Substitutions in a nanobody against NusA

The target is the probable transcription termination protein NusA from Archaea: MPTLSNEDLQAISLFGQMTGAHATDFLQSEDTVFFVVDKGEIGRAIGKQGANIERLRKAFGKPVELAETADSLDAFLRGIFLPAQIKDIKLMEKNGKKTVNVTVEGKDKGLAIGRGGARIKKARLLAKRQYDVEDVKIS

The starting nanobody, numbered sequentially along its chain, is: QVQLVESGGGLVQPRGSLRLSCAASGFTLKNYIMSWYRQAPGKEREMVSTISADGVYANYSDSVKGRFTISRDNAKNTVYLHMNSLKPEDTAVYYCNALRGGENPWGQGTQVTVSS

Computed backbone of the complex, before any changes:
């Protein structure tokens, strides 16, 4: 588990107050806020017809993306890449640096990359945060 | 230049009240979560209260729940902390801060002293 700052704890507390779901991590980029949510709670976090996501966007002043905790890096990444069909996930480690190769069904490559690369960027950011992974590649 | 200026502190008797203000310049408050922190001598800075960008949600540390109220007036680019039922343990320098990511400057703070 990454170390949580006072800002992270504030964000996580507001997330729980607004959604009723438990977040275990908070991370932000220049233009996006990310929450990692407890297993089984992502539906509650999204809310009916996305109502909670919209409230979160207004409360945080940025678009909000969610990921679900998992028991392994493999399960974590499969969750992020849904609905893309993943054929294989292979972890490579050399000189202490971790890289992951994700093989997707050919028809799903565009989906796994996402519009403007949004999904692969999310995967890279969260995999680095949660599992100390330096890169995630799609093949 | 992003700047936050805290004011409204002072010396007050136990069970007294104060209203702190945080005026922002160089950015528009309405787009940011805002928080109050405090730091007593020899202690680490701790969160007191946080308010969402739209003002709809707030939370509080356990030590101040029911006694302090955070609010904001986005038209005045200002955040407030209404402090009631003050205790000597509330003595600290109070700071406001924005959840902006990256660089996150602190102001000089405002001293609150609750006499024993």
């Amino acid at each position: 588990m990454p170390t949580l700052s006072n800002e992270d704890l504030q964000a996580i507390s507001l997330f729980g107050q607004m959604t009723g779901a438990h977040a275990t991590d908070f991370l932000q980029s220049e233009d996006t806020v990310f929450f990692v949510v407890d297993k089984g709670e992502i539906g509650r976090a999204i809310g009916k017809q996305g109502a909670n996501i919209e409230r979160l966007r207004k409360a945080f002043g940025k678009p909000v993306e969610l990921a679900e905790t998992a028991d392994s890096l493999d399960a974590f990444l499969r969750g992020i890449f849904l609905p893309a069909q993943i054929k294989d996930i292979k972890l490579m480690e050399k000189n202490g640096k971790k890289t992951v190769n994700v093989t997707v069904e050919g028809k799903d490559k565009g989906l796994a990359i996402g519009r403007g690369g949004a999904r692969i960027k999310k995967a890279r950011l969260l995999a680095k945060r949660q599992y100390d992974v330096e890169d995630v590649k799609i093949s | 230049q992003v700047q936050l200026v805290e004011s409204g502190g002072g010396l007050v008797q136990p069970r007294g009240s104060l209203r702190l203000s945080c005026a922002a310049s160089g950015f528009t408050l309405k787009n940011y979560i805002m928080s109050w922190y405090r730091q007593a001598p020899g202690k680490e800075r701790e969160m007191v209260s946080t308010i969402s960008a739209d003002g709809v949600y707030a939370n509080y540390s356990d030590s101040v729940k029911g006694r302090f109220t955070i609010s904001r007036d986005n038209a005045k680019n200002t955040v407030y902390l209404h402090m009631n039922s003050l205790k000597p343990e509330d003595t600290a320098v109070y700071y406001c801060n924005a959840l902006r990511g990256g660089e996150n400057p602190w102001g000089q703070g405002t001293q609150v002293t609750v006499s024993s």

Every structure and outcome here is predicted by computation, and none has been measured.

The first design combines I33Y in CDR1 with Y57M in CDR2, and its predicted effect is to reduce binding. In the parent, here the starting nanobody, Ile33 rests against the target's Leu14 and Phe60, while Tyr57 covers the target's Leu14 and Met18. The variant cannot be placed reliably, so we can only infer that a bulkier residue 33, a nonaromatic residue 57, or both disturb this hydrophobic patch.

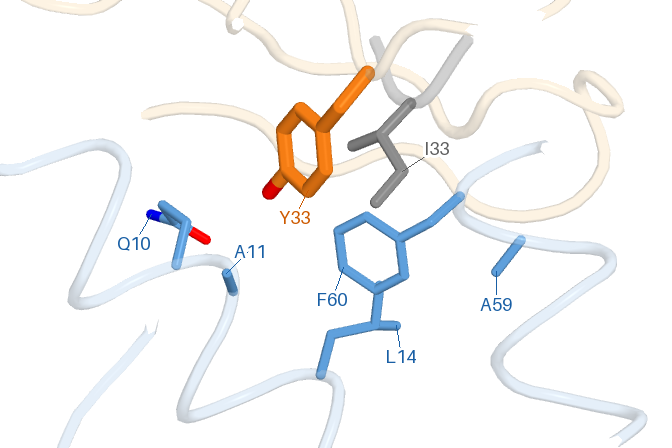
I33Y near the target's Leu14, Ala59 and Phe60, with the old side chain gray, the new one orange and target residues blue. Dashes in these pictures mark polar contacts in a single prediction; the text counts only contacts that most of the models share.

Carrying A53D and G101S, the binder is predicted to bind worse than the parent. Its Ala53, in CDR2, forms a backbone-to-backbone hydrogen bond with the target's Ala59, and Gly101, in CDR3, grazes the target's Gln28. The new pose is uncertain, but a carboxylate may be hard to accommodate where two backbones approach so closely.

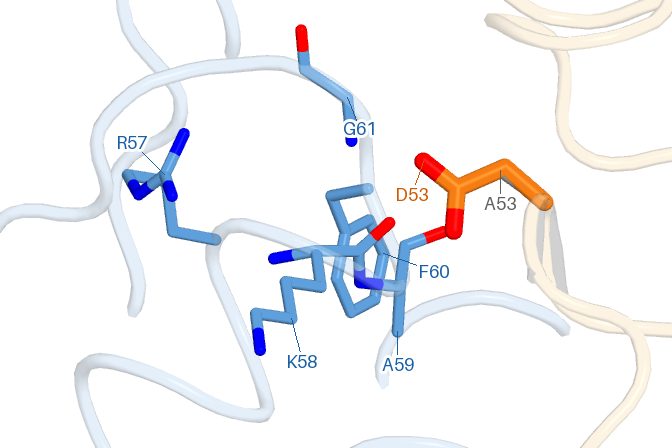
A53D laid onto the parent's pose, near the target's Lys58, Ala59 and Phe60.

With I33R and A58V, we'd expect binding to be weaker than the parent's. No dependable pose emerges. Arginine would bring a charge to the target's Leu14 and Phe60, which seems a likelier problem than enlarging the binder's Ala58, a residue that only brushes the target's Gln17.

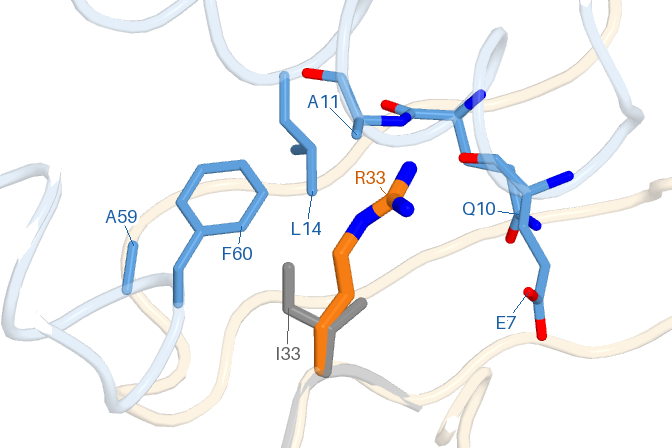
I33R laid onto the parent's pose, near the target's Gln10, Leu14 and Phe60.

It would seem that I33V and Y57N leave predicted affinity lower. Valine trims just one carbon from the binder's Ile33, whereas asparagine replaces the ring lying over the target's Leu14 and Met18 with a short polar amide. The latter is the more drastic change, though the unresolved pose cannot confirm it as the cause.

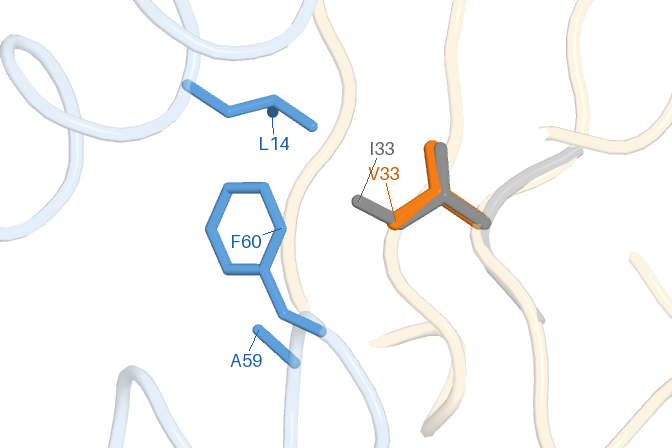
I33V laid onto the parent's pose, near the target's Leu14, Ala59 and Phe60.

In the design with Y57F and R100S, the modelled hold on the target is weaker, and the binder's position is unclear. Phenylalanine keeps the ring that meets the target's Leu14 and Met18, and Arg100 in CDR3 has no consistent partner, so the parent's contacts offer no obvious explanation.

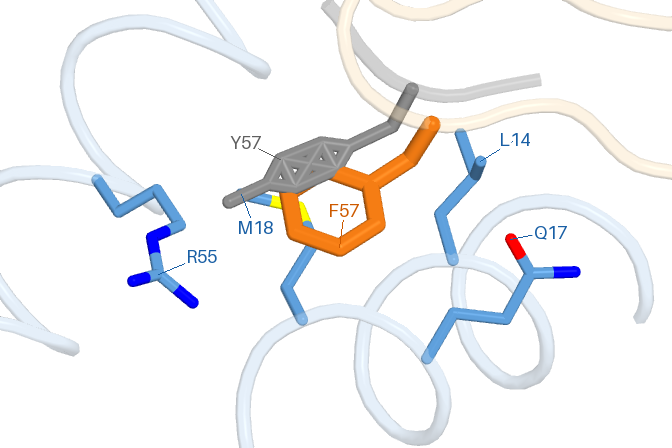
Y57F near the target's Leu14, Met18 and Arg55.

The computed effect of S35R with N59V is to reduce binding. In the parent, Ser35 in CDR1 hydrogen-bonds to the target's Gln10, and Asn59 in CDR2 to the target's Ser13. Valine's side chain cannot make such a bond, and arginine is far longer than serine. Either might explain why this design finds no settled pose.

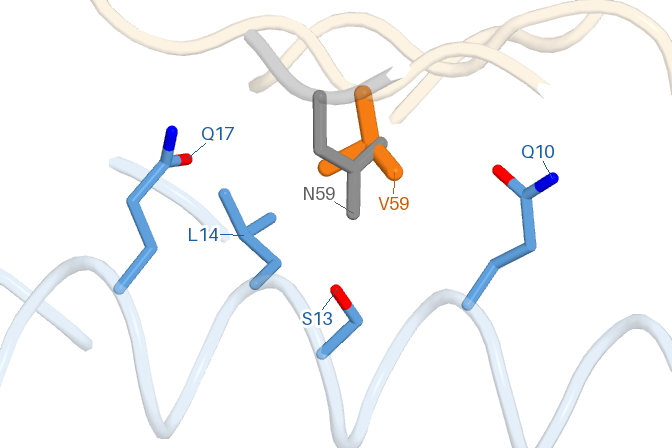
N59V near the target's Gln10, Ser13 and Gln17.

Carrying Y57F and A58W, the binder is expected to bind worse than the parent, again without a trustworthy pose. Tryptophan adds considerable bulk where the binder's Ala58 skims the target's Gln17. Both Y57F designs have now lost ground, which raises the possibility that the tyrosine hydroxyl matters, although neither tests it alone.

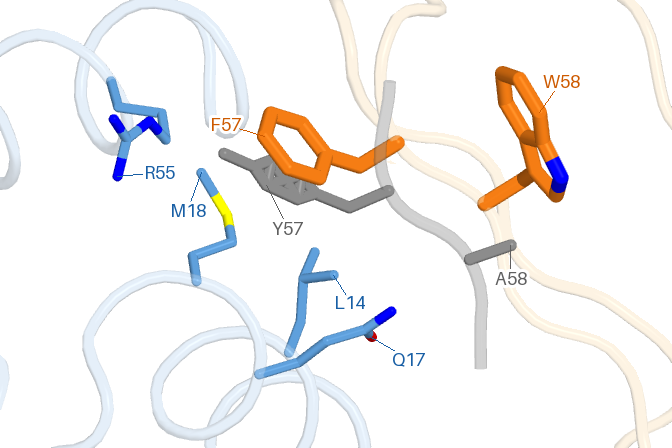
Y57F and A58W near the target's Leu14, Gln17, Met18 and Arg55.

For N59F with N104Y, we'd expect weaker binding than the parent's. Phenylalanine, like valine, gives up the hydrogen bond from the binder's Asn59 to the target's Ser13. Tyrosine enlarges a CDR3 residue that only just reaches the target's Glu7. The pose is uncertain, but the result fits a preference for a polar residue 59.

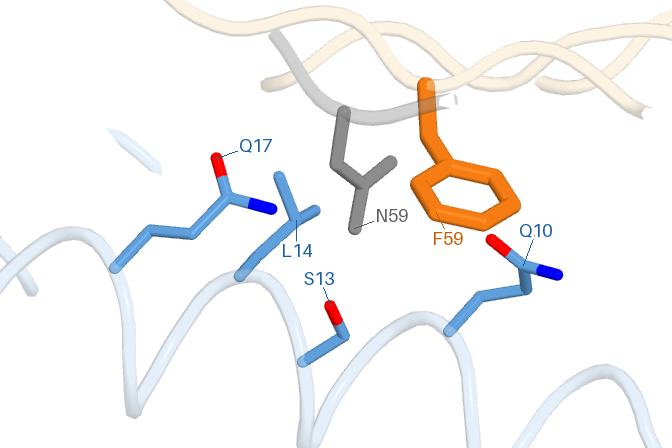
N59F near the target's Gln10, Ser13 and Gln17.

T50N and S52R, both in CDR2, would seem to lower the predicted affinity. The parent's Thr50 hydrogen-bonds to the target's Gln10, and its Ser52 sits against the target's Ala59. Longer side chains may crowd this close approach, though the model gives no reliable arrangement to inspect.

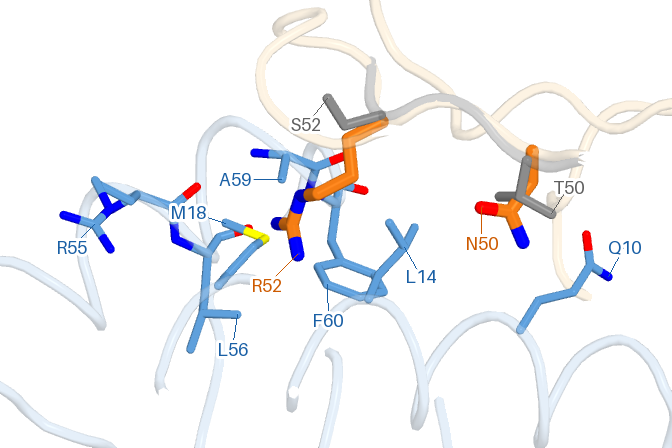
T50N and S52R laid onto the parent's pose, near the target's Gln10, Leu14 and Ala59.

With S52N and N104D, the binder's predicted hold is weaker and its placement doubtful. Even asparagine may be too large for the space Ser52 occupies beside the target's Ala59. Alternatively, aspartate at binder position 104 may be repelled by the target's Glu7.

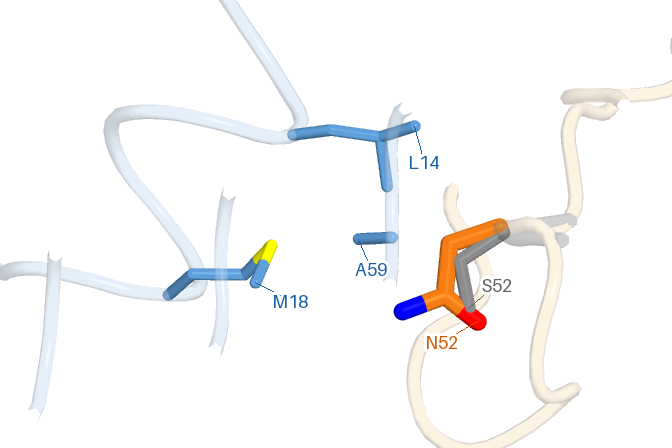
S52N laid onto the parent's pose, near the target's Leu14, Met18 and Ala59.

What L29I and G101A do to predicted binding is improve it greatly. Residue 29, in CDR1, makes no lasting target contact as either leucine or isoleucine. The binder's Ala101, however, now nestles against the target's Gln28, which glycine only grazed. The added methyl plausibly fills a gap and may stiffen CDR3, though an indirect contribution from Ile29 cannot be excluded. The gain comes despite the binder's Thr50 losing its hydrogen bond to the target's Gln10. This design becomes the parent.

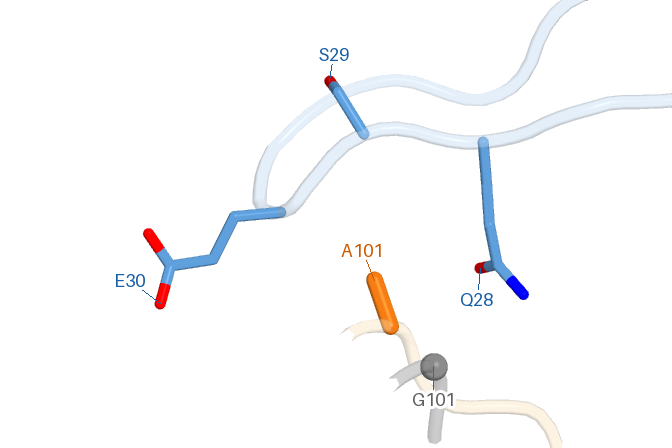
G101A near the target's Gln28, Ser29 and Glu30.

Carrying N31H and T50W, the binder is predicted to bind far worse than the new parent. Asn31, in CDR1, lightly touches the target's Phe60 and Gly61, and Thr50 now has only slight contact with the target's Gln10. A light contact need not mean spare room, and the lack of a credible pose may reflect crowding by tryptophan.

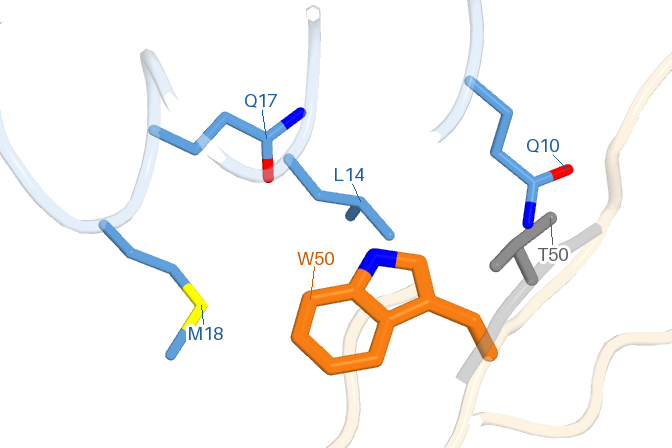
T50W near the target's Gln10, Leu14, Gln17 and Met18.

For N31H with Y57V, we'd expect much weaker binding than the parent's. The binder has no well-defined position, and valine probably cannot span the target's Leu14 and Met18 as Tyr57 does. Since N31H is shared with the previous design, the histidine could also account for both losses.

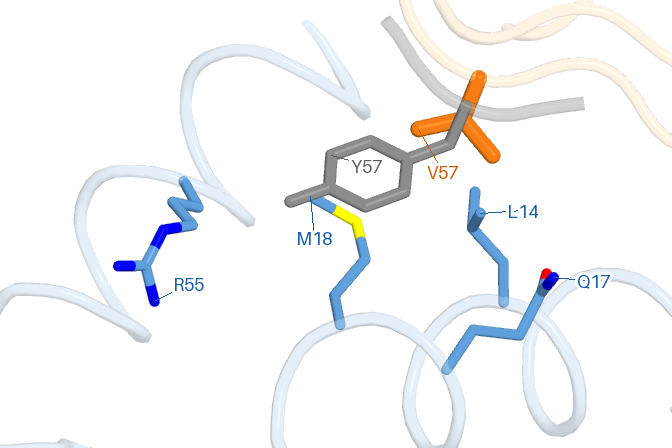
Y57V near the target's Leu14, Met18 and Arg55.

It would seem that R100K and E103G, both in CDR3, leave predicted affinity higher. Lysine brushes the target's Gln28 just as arginine does in the parent, and binder residue 103 has no regular partner before or after. The contacts shift elsewhere: the binder's Tyr57 gains a hydrogen bond to the target's Arg55, while its framework Tyr37 loses one to the target's Glu7. The benefit looks indirect, perhaps through a change in loop shape or charge. Both substitutions are carried forward.

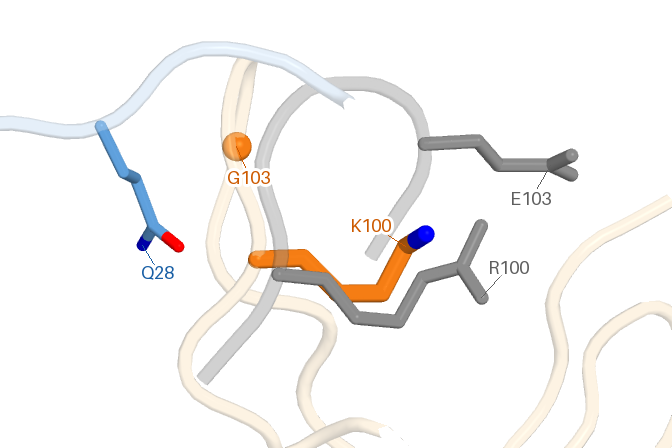
R100K and E103G with the target's Gln28.

With I33V and N104S, the modelled hold on the target is stronger than the parent's. The binder's Val33 keeps isoleucine's contacts with the target's Leu14 and Phe60, while Ser104 gives up the faint contact with the target's Glu7. Around them the interface resettles. The target's Leu14 now meets the binder's Thr50 instead of Tyr57, the binder's Tyr37 leans on the target's Asn6, and its Asn59 switches its hydrogen bond from the target's Gln17 back to Ser13.

Valine is evidently acceptable here, which suggests that the earlier loss with I33V came from Y57N or from the different parent. Neither substitution can be credited alone, and both pass into the new parent.

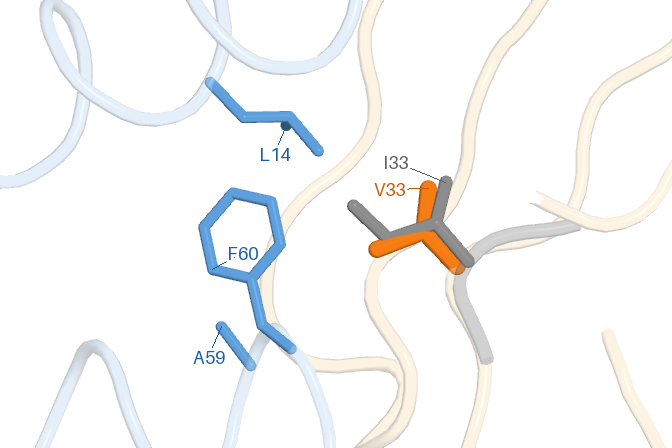
I33V near the target's Leu14, Ala59 and Phe60.

The predicted effect of A53I with L99N is to reduce binding sharply. The parent's Leu99, in CDR3, lies against the target's Glu7, Phe26 and Phe60, a largely nonpolar site that should suit asparagine poorly. Isoleucine, like aspartate earlier, enlarges binder residue 53 where its backbone bonds to the target's Ala59. With no convincing pose, the two effects cannot be separated, and the parent stands.

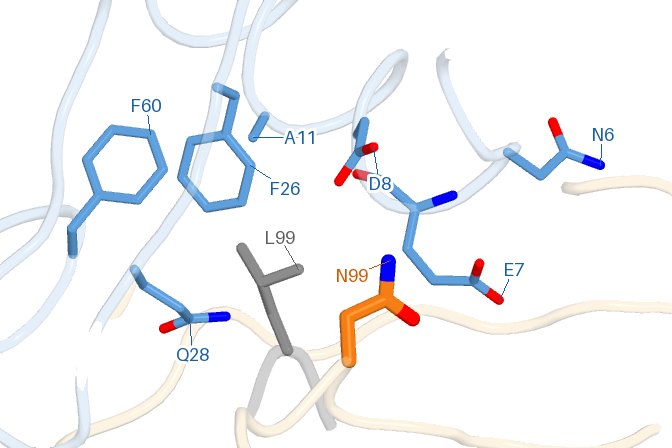
L99N laid onto the parent's pose, near the target's Glu7, Phe26 and Phe60.

The best design overall carries L29I, I33V, R100K, G101A, E103G and N104S. It has a confidently modelled interface and is predicted to bind far better than the starting nanobody: QVQLVESGGGLVQPRGSLRLSCAASGFTIKNYVMSWYRQAPGKEREMVSTISADGVYANYSDSVKGRFTISRDNAKNTVYLHMNSLKPEDTAVYYCNALKAGGSPWGQGTQVTVSS

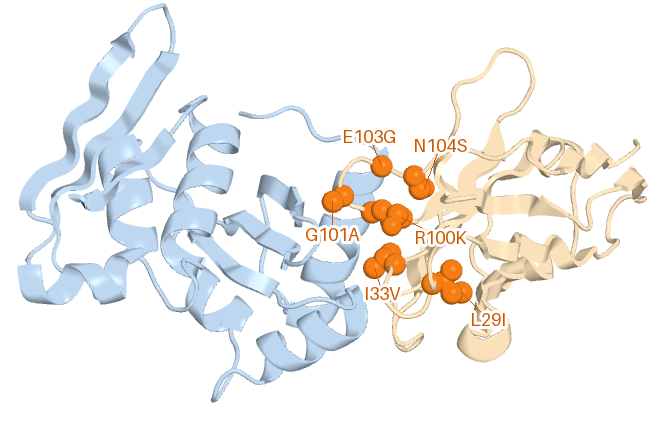
The final complex, with the target pale blue, the binder pale orange and side chains that differ from the start as orange spheres.

The predictions favor a binder that covers the target's Leu14, Met18, Phe26 and Phe60 with well-fitted hydrophobic side chains. That means a compact aliphatic residue at 33, leucine at 99, and tyrosine at 57, which can both cover the target's Met18 and hydrogen-bond to its Arg55. In CDR2 they favor small residues at 50, 52 and 53, preserving the backbone bond to the target's Ala59, and asparagine at 59 to bond with the target's Ser13. Alanine at 101 fits against the target's Gln28 and Ser29. The binder's Tyr37, Met47 and Asp54 complete the interface at the target's Asn6, Gln10 and Lys58, respectively.

Because every design changes two residues, the cautions are inferences. The predictions argue against bulk or charge at binder position 33, larger side chains at 35, 50, 52 and 53, replacing Tyr57, a hydrophobic residue at 59 and a polar one at 99. The gains all come from modest changes that include the CDR3 stretch from 100 to 104 and leave the hydrophobic patch covered.